Q: The target is a nuclear transport factor 2 family protein from a Gemmatimonadota bacterium: MKRPMDCTEPAAVFRRLYELISGPAEQERDWAAVRDLFDPDALLHSELTLPDGSHQSGTWSVDEFCEAAAEEYRQSGFWEREVACRAECFGDIAQVWSTYESRVGSPASAPAGRGVNAVHLLRREGSWRIVSVIFQLERGTDGIPSAYLPGQGAG

The starting binder is a nanobody, numbered sequentially along its chain: QVQLVESGGGLVQAGGSLRLSCAASERKPFFLIEGWFRQAPGKEREFVAAINLLEGTTDYADSVKGRFTISRDNNKNTISLQMNSLKPEDTAVYYCAAGRPNGPAEPAEGYAHWGQGTQVTVSS

Backbone model:
């Protein structure tokens, strides 16, 4: 019998996104499969405070994100993976805090960046779908807290 | 489609100054490094300067250090290249570029988007 707080399924839905977008430039991603992870009305929001104190933020539909990503990935290969995950769920709602690491050009290159995706999911008609993603890249002045890195708050 | 549009090029006498600007037609979630390259007739395109938007750090080619300054206006989503103490050797088409950081800022391969270029001519 699974525990009531087993959030494996909604966490796996978001983890699937990293798998679908990763690959060499020559490989067009399965953007239909990417869109299927999301609620049709889902939004992705980037929030970034720059070193001078100003803000850079934006909100994208799933289609806008996919179009931007496709254009970028045709120029060079892109690989992204989850390095830590915290998940909480109750009934048909879930939240996932996914720490990622990305590489550009080659899966053997040094990491190009690291950041956090703050994710909300809903279960509708038996399927978990991503409703929102708020994401931020790690900056030199705002390191990712140890609770969201491997070997710490993952328990 | 993202379009990068350069402006501010022109003819200037040696010792003079120019300010180049680059505007993006729309913001993309993957614009994290922005920079300038240049190409003189018969030469390879070469790195000039870059700014890492996350870290606020800048990088310059040795040939322009101390003379050129890259900066960003985050409210207008534009970057600028202030070029002082211009020399005839600075004559080139200057290209704005943007992409995701991937190690060093100098290799052109790290930039997915490019402008059409603006001519800078420095007369003796």
């Amino acid at each position: 019998m699974k525990r009531p707080m087993d959030c494996t399924e909604p966490a796996a839905v978001f983890r699937r996104l990293y798998e679908l977008i990763s690959g060499p430039a020559e490989q067009e991603r399965d953007w239909a499969a990417v869109r299927d992870l999301f609620d049709p009305d889902a939004l992705l929001h980037s929030e970034l405070t720059l070193p001078d104190g100003s803000h850079q933020s934006g909100t994208w539909s799933v289609d806008e994100f996919c179009e931007a990503a496709a254009e970028e990935y045709r120029q060079s290969g892109f690989w992204e993976r989850e390095v830590a995950c915290r998940a909480e769920c109750f009934g048909d709602i879930a939240q996932v805090w996914s720490t990622y690491e990305s590489r550009v050009g080659s899966p053997a290159s040094a990491p190009a960046g690291r950041g956090v995706n703050a994710v909300h999911l809903l279960r509708r008609e038996g399927s978990w779908r991503i409703v929102s993603v708020i994401f931020q890249l790690e900056r030199g002045t705002d390191g990712i807290p140890s609770a969201y890195l491997p070997g710490q708050g993952a328990g | 489609q993202v379009q990068l549009v350069e402006s501010g090029g022109g003819l200037v006498q040696a010792g003079g100054s120019l300010r180049l600007s680059c505007a993006a037609s729309e913001r993309k979630p993957f614009f994290l490094i922005e920079g300038w390259f240049r190409q003189a007739p018969g030469k390879e395109r070469e790195f000039v300067a870059a700014i890492n938007l996350l870290e606020g750090t800048t990088d310059y080619a040795d040939s322009v250090k101390g003379r050129f300054t890259i900066s960003r206006d985050n409210n207008k989503n534009t970057i600028s290249l202030q070029m002082n103490s211009l020399k005839p050797e600075d004559t080139a088409v200057y290209y704005c570029a943007a992409g995701r950081p991937n190690g060093p800022a100098e290799p052109a391969e790290g930039y997915a988007h490019w402008g059409q270029g603006t001519q800078v001519t420095v007369s003796s």

A: Every structure here, and every gain, loss or tie, is computed rather than measured.

Q: With binder edits Leu53 to Val and Arg100 to Met, does the design hold the target as well as before?

A: Yes, about as well, by prediction. In CDR2, Val53 only grazes target Leu50 and Pro51, as leucine does. In CDR3, Met100 keeps arginine's packing against target Phe78 and adds Glu72. The starting binder remains the working design.

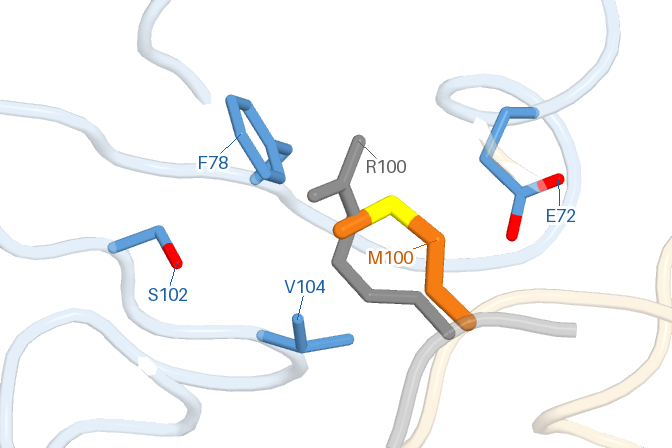
Arg100 to Met, with the old side chain gray, the new one orange, and target residues including Glu72 and Phe78 blue. Dashes in these pictures mark polar contacts in a single prediction; the text follows the consensus of the predictions, so the two can differ.

Q: Are Glu55 to Trp and Asn102 to Glu harmful or helpful?

A: Harmful, the prediction suggests. Binder Glu55 normally lies against target Arg139 and hydrogen-bonds to the Gly140 backbone, while binder Asn102 meets target Val104. The variant cannot be placed reliably, so its contacts are unknown.

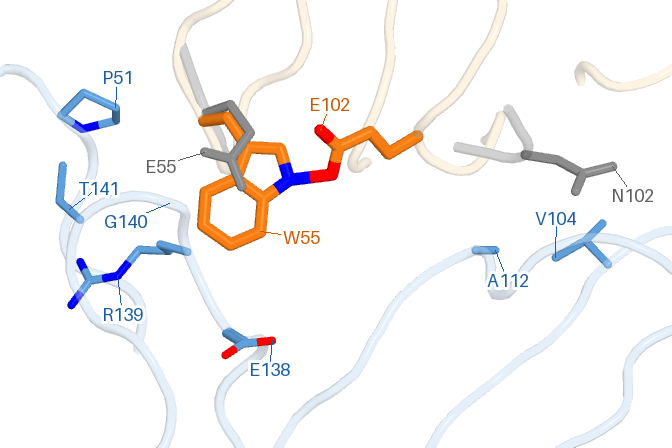
Glu55 to Trp and Asn102 to Glu, overlaid on the earlier pose near target Arg139 and Val104.

Q: Can Pro29 to Asp with Arg100 to Asp be regarded as beneficial?

A: No, the pair is predicted to be detrimental. Pro29, in CDR1, rests on target Trp60 and Ala68, and Arg100 on target Phe78. No dependable pose emerges, but carboxylates may suit these nonpolar partners poorly.

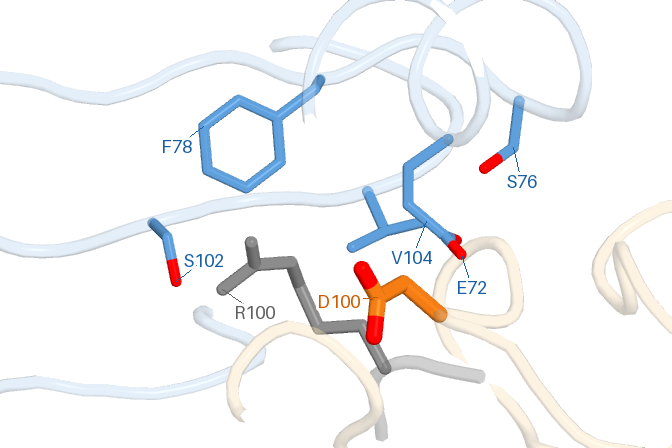
Arg100 to Asp near target Glu72 and Phe78.

Q: Does the design with Pro29 to Tyr and Asn102 to Leu hold on more tightly?

A: Seemingly yes, far more tightly as modelled, and it becomes the working design. Tyr29 keeps proline's partners and adds a hydrogen bond to the target's Glu64 backbone. Leu102 only brushes target Val104, where asparagine packs. Binder Lys28 also gains a salt bridge to target Glu64, while Arg100 leaves target Phe78. Neither edit can be credited alone.

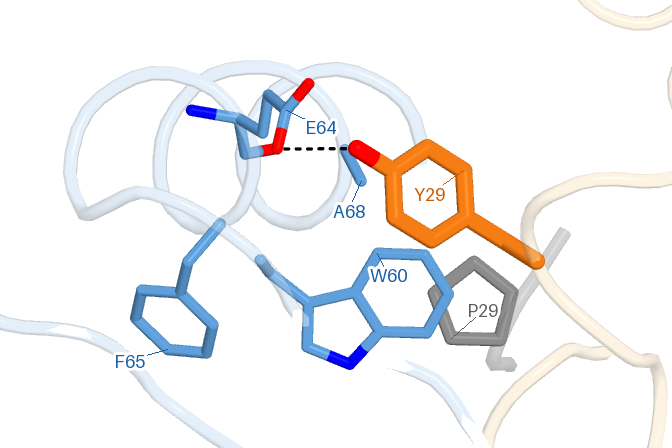
Pro29 to Tyr near target Trp60, Glu64 and Ala68, with the old binder overlaid on the new pose.

Q: What is the expected effect of Leu54 to Phe and Gly103 to Arg?

A: They are expected to diminish binding greatly. Binder Leu54 nestles against target Leu48, Leu137 and Arg139, and Gly103 skims target Val104 and Ala112. Larger residues may not fit, though there is no trustworthy pose to check.

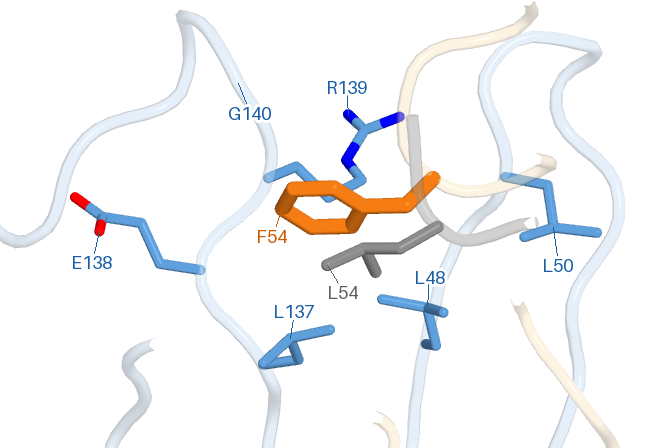
Leu54 to Phe near target Leu48, Leu137 and Arg139.

Q: Do Phe30 to Tyr and Leu54 to Asp make the binder stick better?

A: No, predicted binding is far worse, with no clear pose. Phe30, which lies against target Gln56, gains a hydroxyl, while Asp54 would put a charge beside two target leucines. Either could be costly.

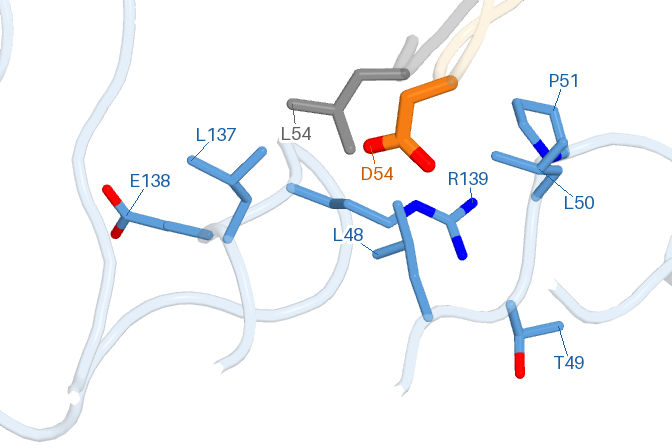
Leu54 to Asp, overlaid on the earlier pose near target Leu48 and Leu137.

Q: With Leu32 to Ile and Arg100 to Lys, does it still hold on as well?

A: No, far less well, by prediction. Ile32 retains target Leu137 and adds Leu48. However, Arg100 forms salt bridges with target Glu71 and Glu72 and bonds to the Ala68 backbone, whereas Lys100 finds no lasting partner. Positive charge alone seems insufficient.

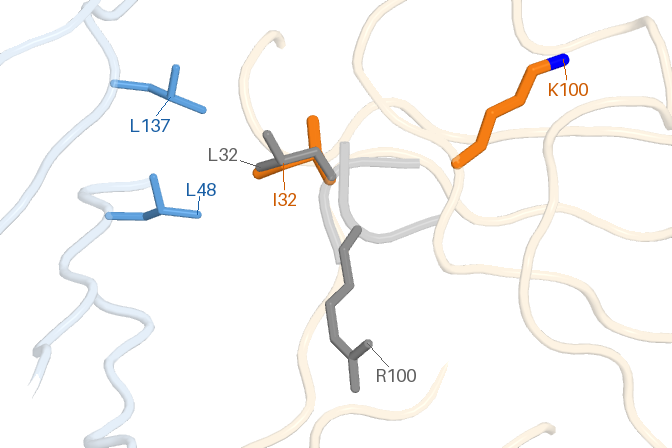
Leu32 to Ile and Arg100 to Lys, with target Leu48 and Leu137 and the old binder overlaid on the new pose.

Q: Are Tyr29 to Pro and Leu32 to Val harmful or helpful?

A: Very harmful, the prediction suggests. Val32 still meets target Leu137, but the pose shifts. Pro29 sits against target Trp60 and Phe135, and both links to target Glu64, from binder Tyr29 and Lys28, disappear. This fits a useful role for tyrosine without isolating it.

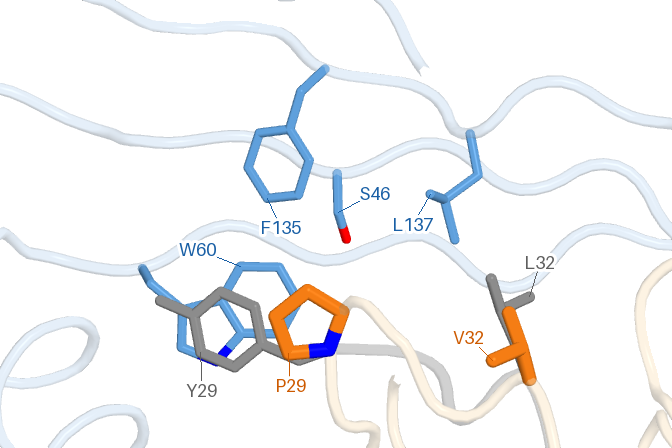
Tyr29 to Pro and Leu32 to Val near target Trp60, Phe135 and Leu137, with the old binder overlaid on the new pose.

Q: Can Gly103 to Thr with Tyr111 to Phe be considered beneficial?

A: No, it is predicted to be severely detrimental. Gly103 skims target Val104, and Tyr111 target Gln75 and Ser76. Such light contacts do not explain the drop, and the variant's placement is uncertain.

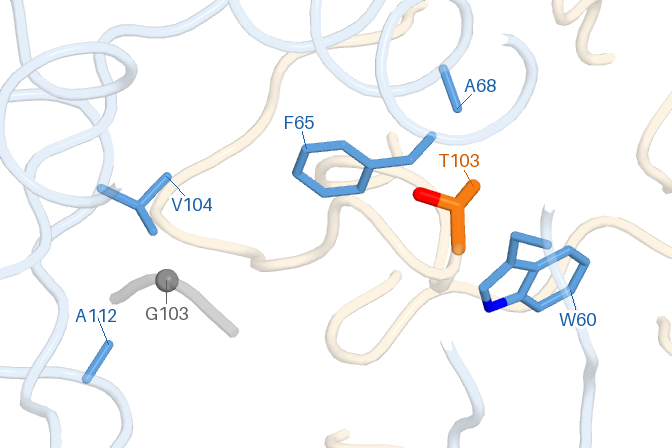
Gly103 to Thr, overlaid on the earlier pose with target Val104 and Ala112.

Q: Do Gly99 to Ser and Pro101 to Leu tighten the grip?

A: Seemingly yes, as modelled, and this becomes the working design. Ser99 hydrogen-bonds to target Glu72, which glycine hardly reaches. Leu101 keeps proline's contacts with target Glu72, Phe78 and Val104 and adds Tyr73, plausibly filling this largely nonpolar patch better.

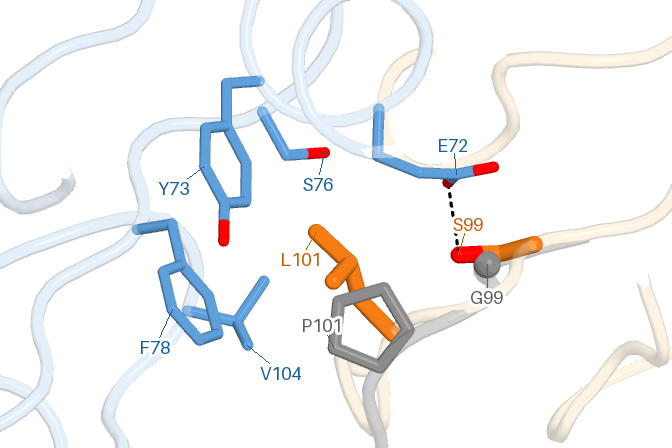
Gly99 to Ser and Pro101 to Leu near target Glu72, Tyr73 and Phe78.

Q: What effect is expected from Gly103 to Pro and His113 to Asn?

A: Binding is expected to fall sharply. Asn113 preserves histidine's hydrogen bond to target Glu72 but loses its packing against Glu71. Pro103, like glycine, makes only glancing contact, though it may constrain CDR3 unfavorably.

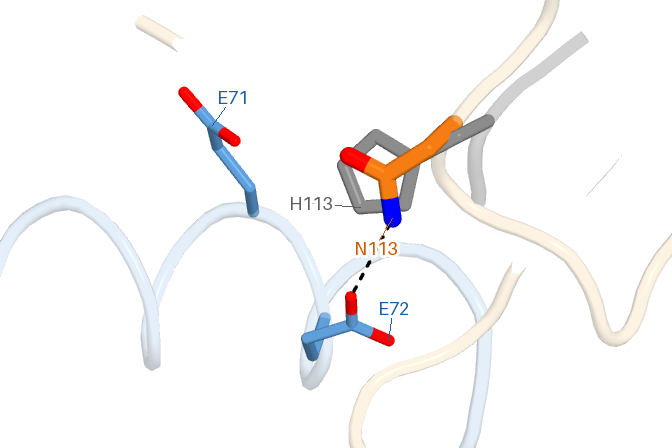
His113 to Asn beside target Glu71 and Glu72.

Q: Do Ser99 to Asp and Leu102 to Tyr make it stick better?

A: No, computed binding is much worse. Asp99 replaces the hydrogen bond to target Glu72 with a nearby like charge, suggesting repulsion. Tyr102 keeps target Ala112 but trades Leu137 for Gly113, and binder Leu101 loses target Val104.

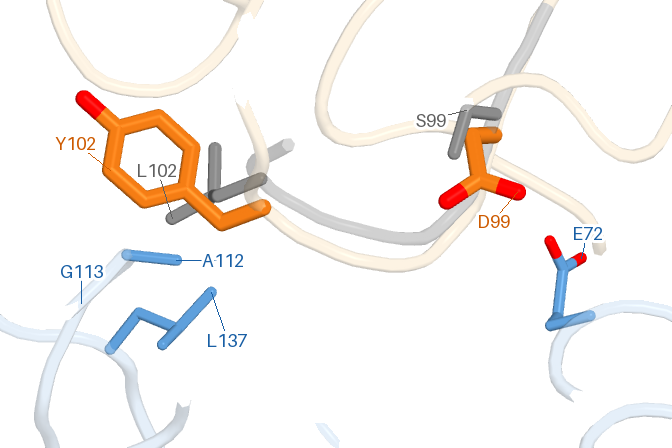
Ser99 to Asp and Leu102 to Tyr near target Glu72, Ala112 and Gly113.

Q: With Phe30 to Ala and Glu55 to Phe, does it hold on as well as before?

A: No, its predicted hold weakens. Phe30 spans target Ser46, Leu48 and Gln56, while the small alanine reaches only Gln56. Phe55 still lies against target Arg139 but lacks glutamate's hydrogen bond to the Gly140 backbone.

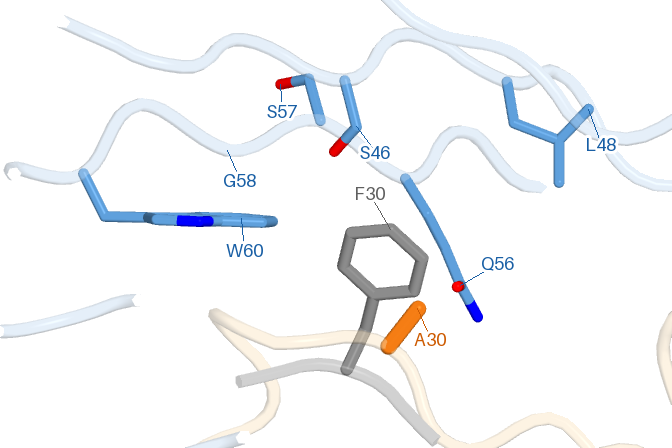
Phe30 to Ala near target Ser46, Leu48 and Gln56.

Q: Are Leu53 to Phe and Gly56 to Ser harmful or helpful?

A: Very harmful, by prediction. Phe53 remains marginal to the interface, and Ser56 meets target Pro51 more fully than glycine. The binder's framework Asn74 loses target Leu50, but these changes hardly explain so large a decline.

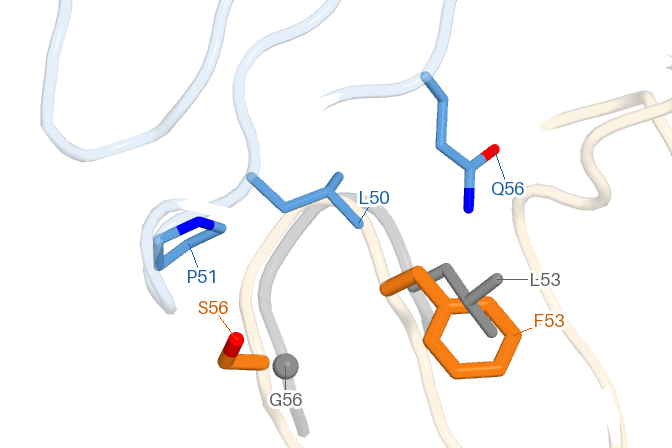
Leu53 to Phe and Gly56 to Ser near target Leu50 and Pro51.

Q: Can Leu53 to Val and Arg100 to Met be regarded as beneficial in the current working design?

A: Yes, they are predicted to be beneficial, and both are kept. Val53 still grazes target Leu50 and Pro51. Met100 gives up arginine's salt bridges but packs against target Ala68 and Glu72, its backbone still bonded to Glu72. Binder Phe30 trades target Gln56 for Phe135. The same pair is neutral in the starting binder, so its value appears to depend on the intervening edits.

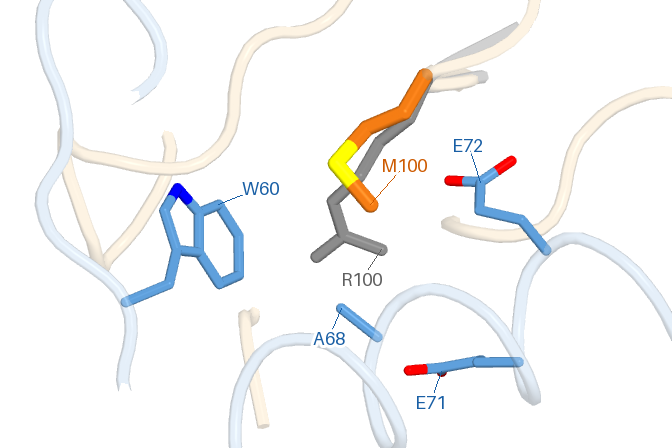
Arg100 to Met near target Ala68, Glu71 and Glu72.

Q: Which design is best overall?

A: This one, predicted to bind far better than the start. It carries Tyr29, Val53, Ser99, Met100, Leu101 and Leu102: QVQLVESGGGLVQAGGSLRLSCAASERKYFFLIEGWFRQAPGKEREFVAAINVLEGTTDYADSVKGRFTISRDNNKNTISLQMNSLKPEDTAVYYCAASMLLGPAEPAEGYAHWGQGTQVTVSS

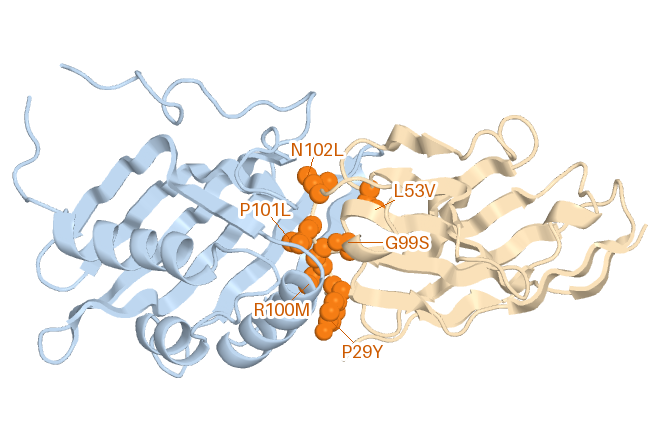
The final complex, with the target pale blue, the binder pale orange and the changed side chains as orange spheres.

Q: What does this target want from a binder?

A: The predictions favor aromatics at binder positions 29 and 30 around target Trp60, leucines at 32 and 54 against target Leu137, and a hydrogen-bonding glutamate at 55 for the target's Gly140 backbone. In CDR3, they favor a small hydrogen-bond donor at 99 and histidine at 113 for target Glu72, with nonpolar side chains at 100 to 102 covering target Ala68, Tyr73, Phe78, Val104 and Ala112.

They disfavor designs that put acidic residues at binder positions 29, 54, 99, 100 or 102, or replace binder Gly103. Because the edits come in pairs, each single-position preference remains an inference.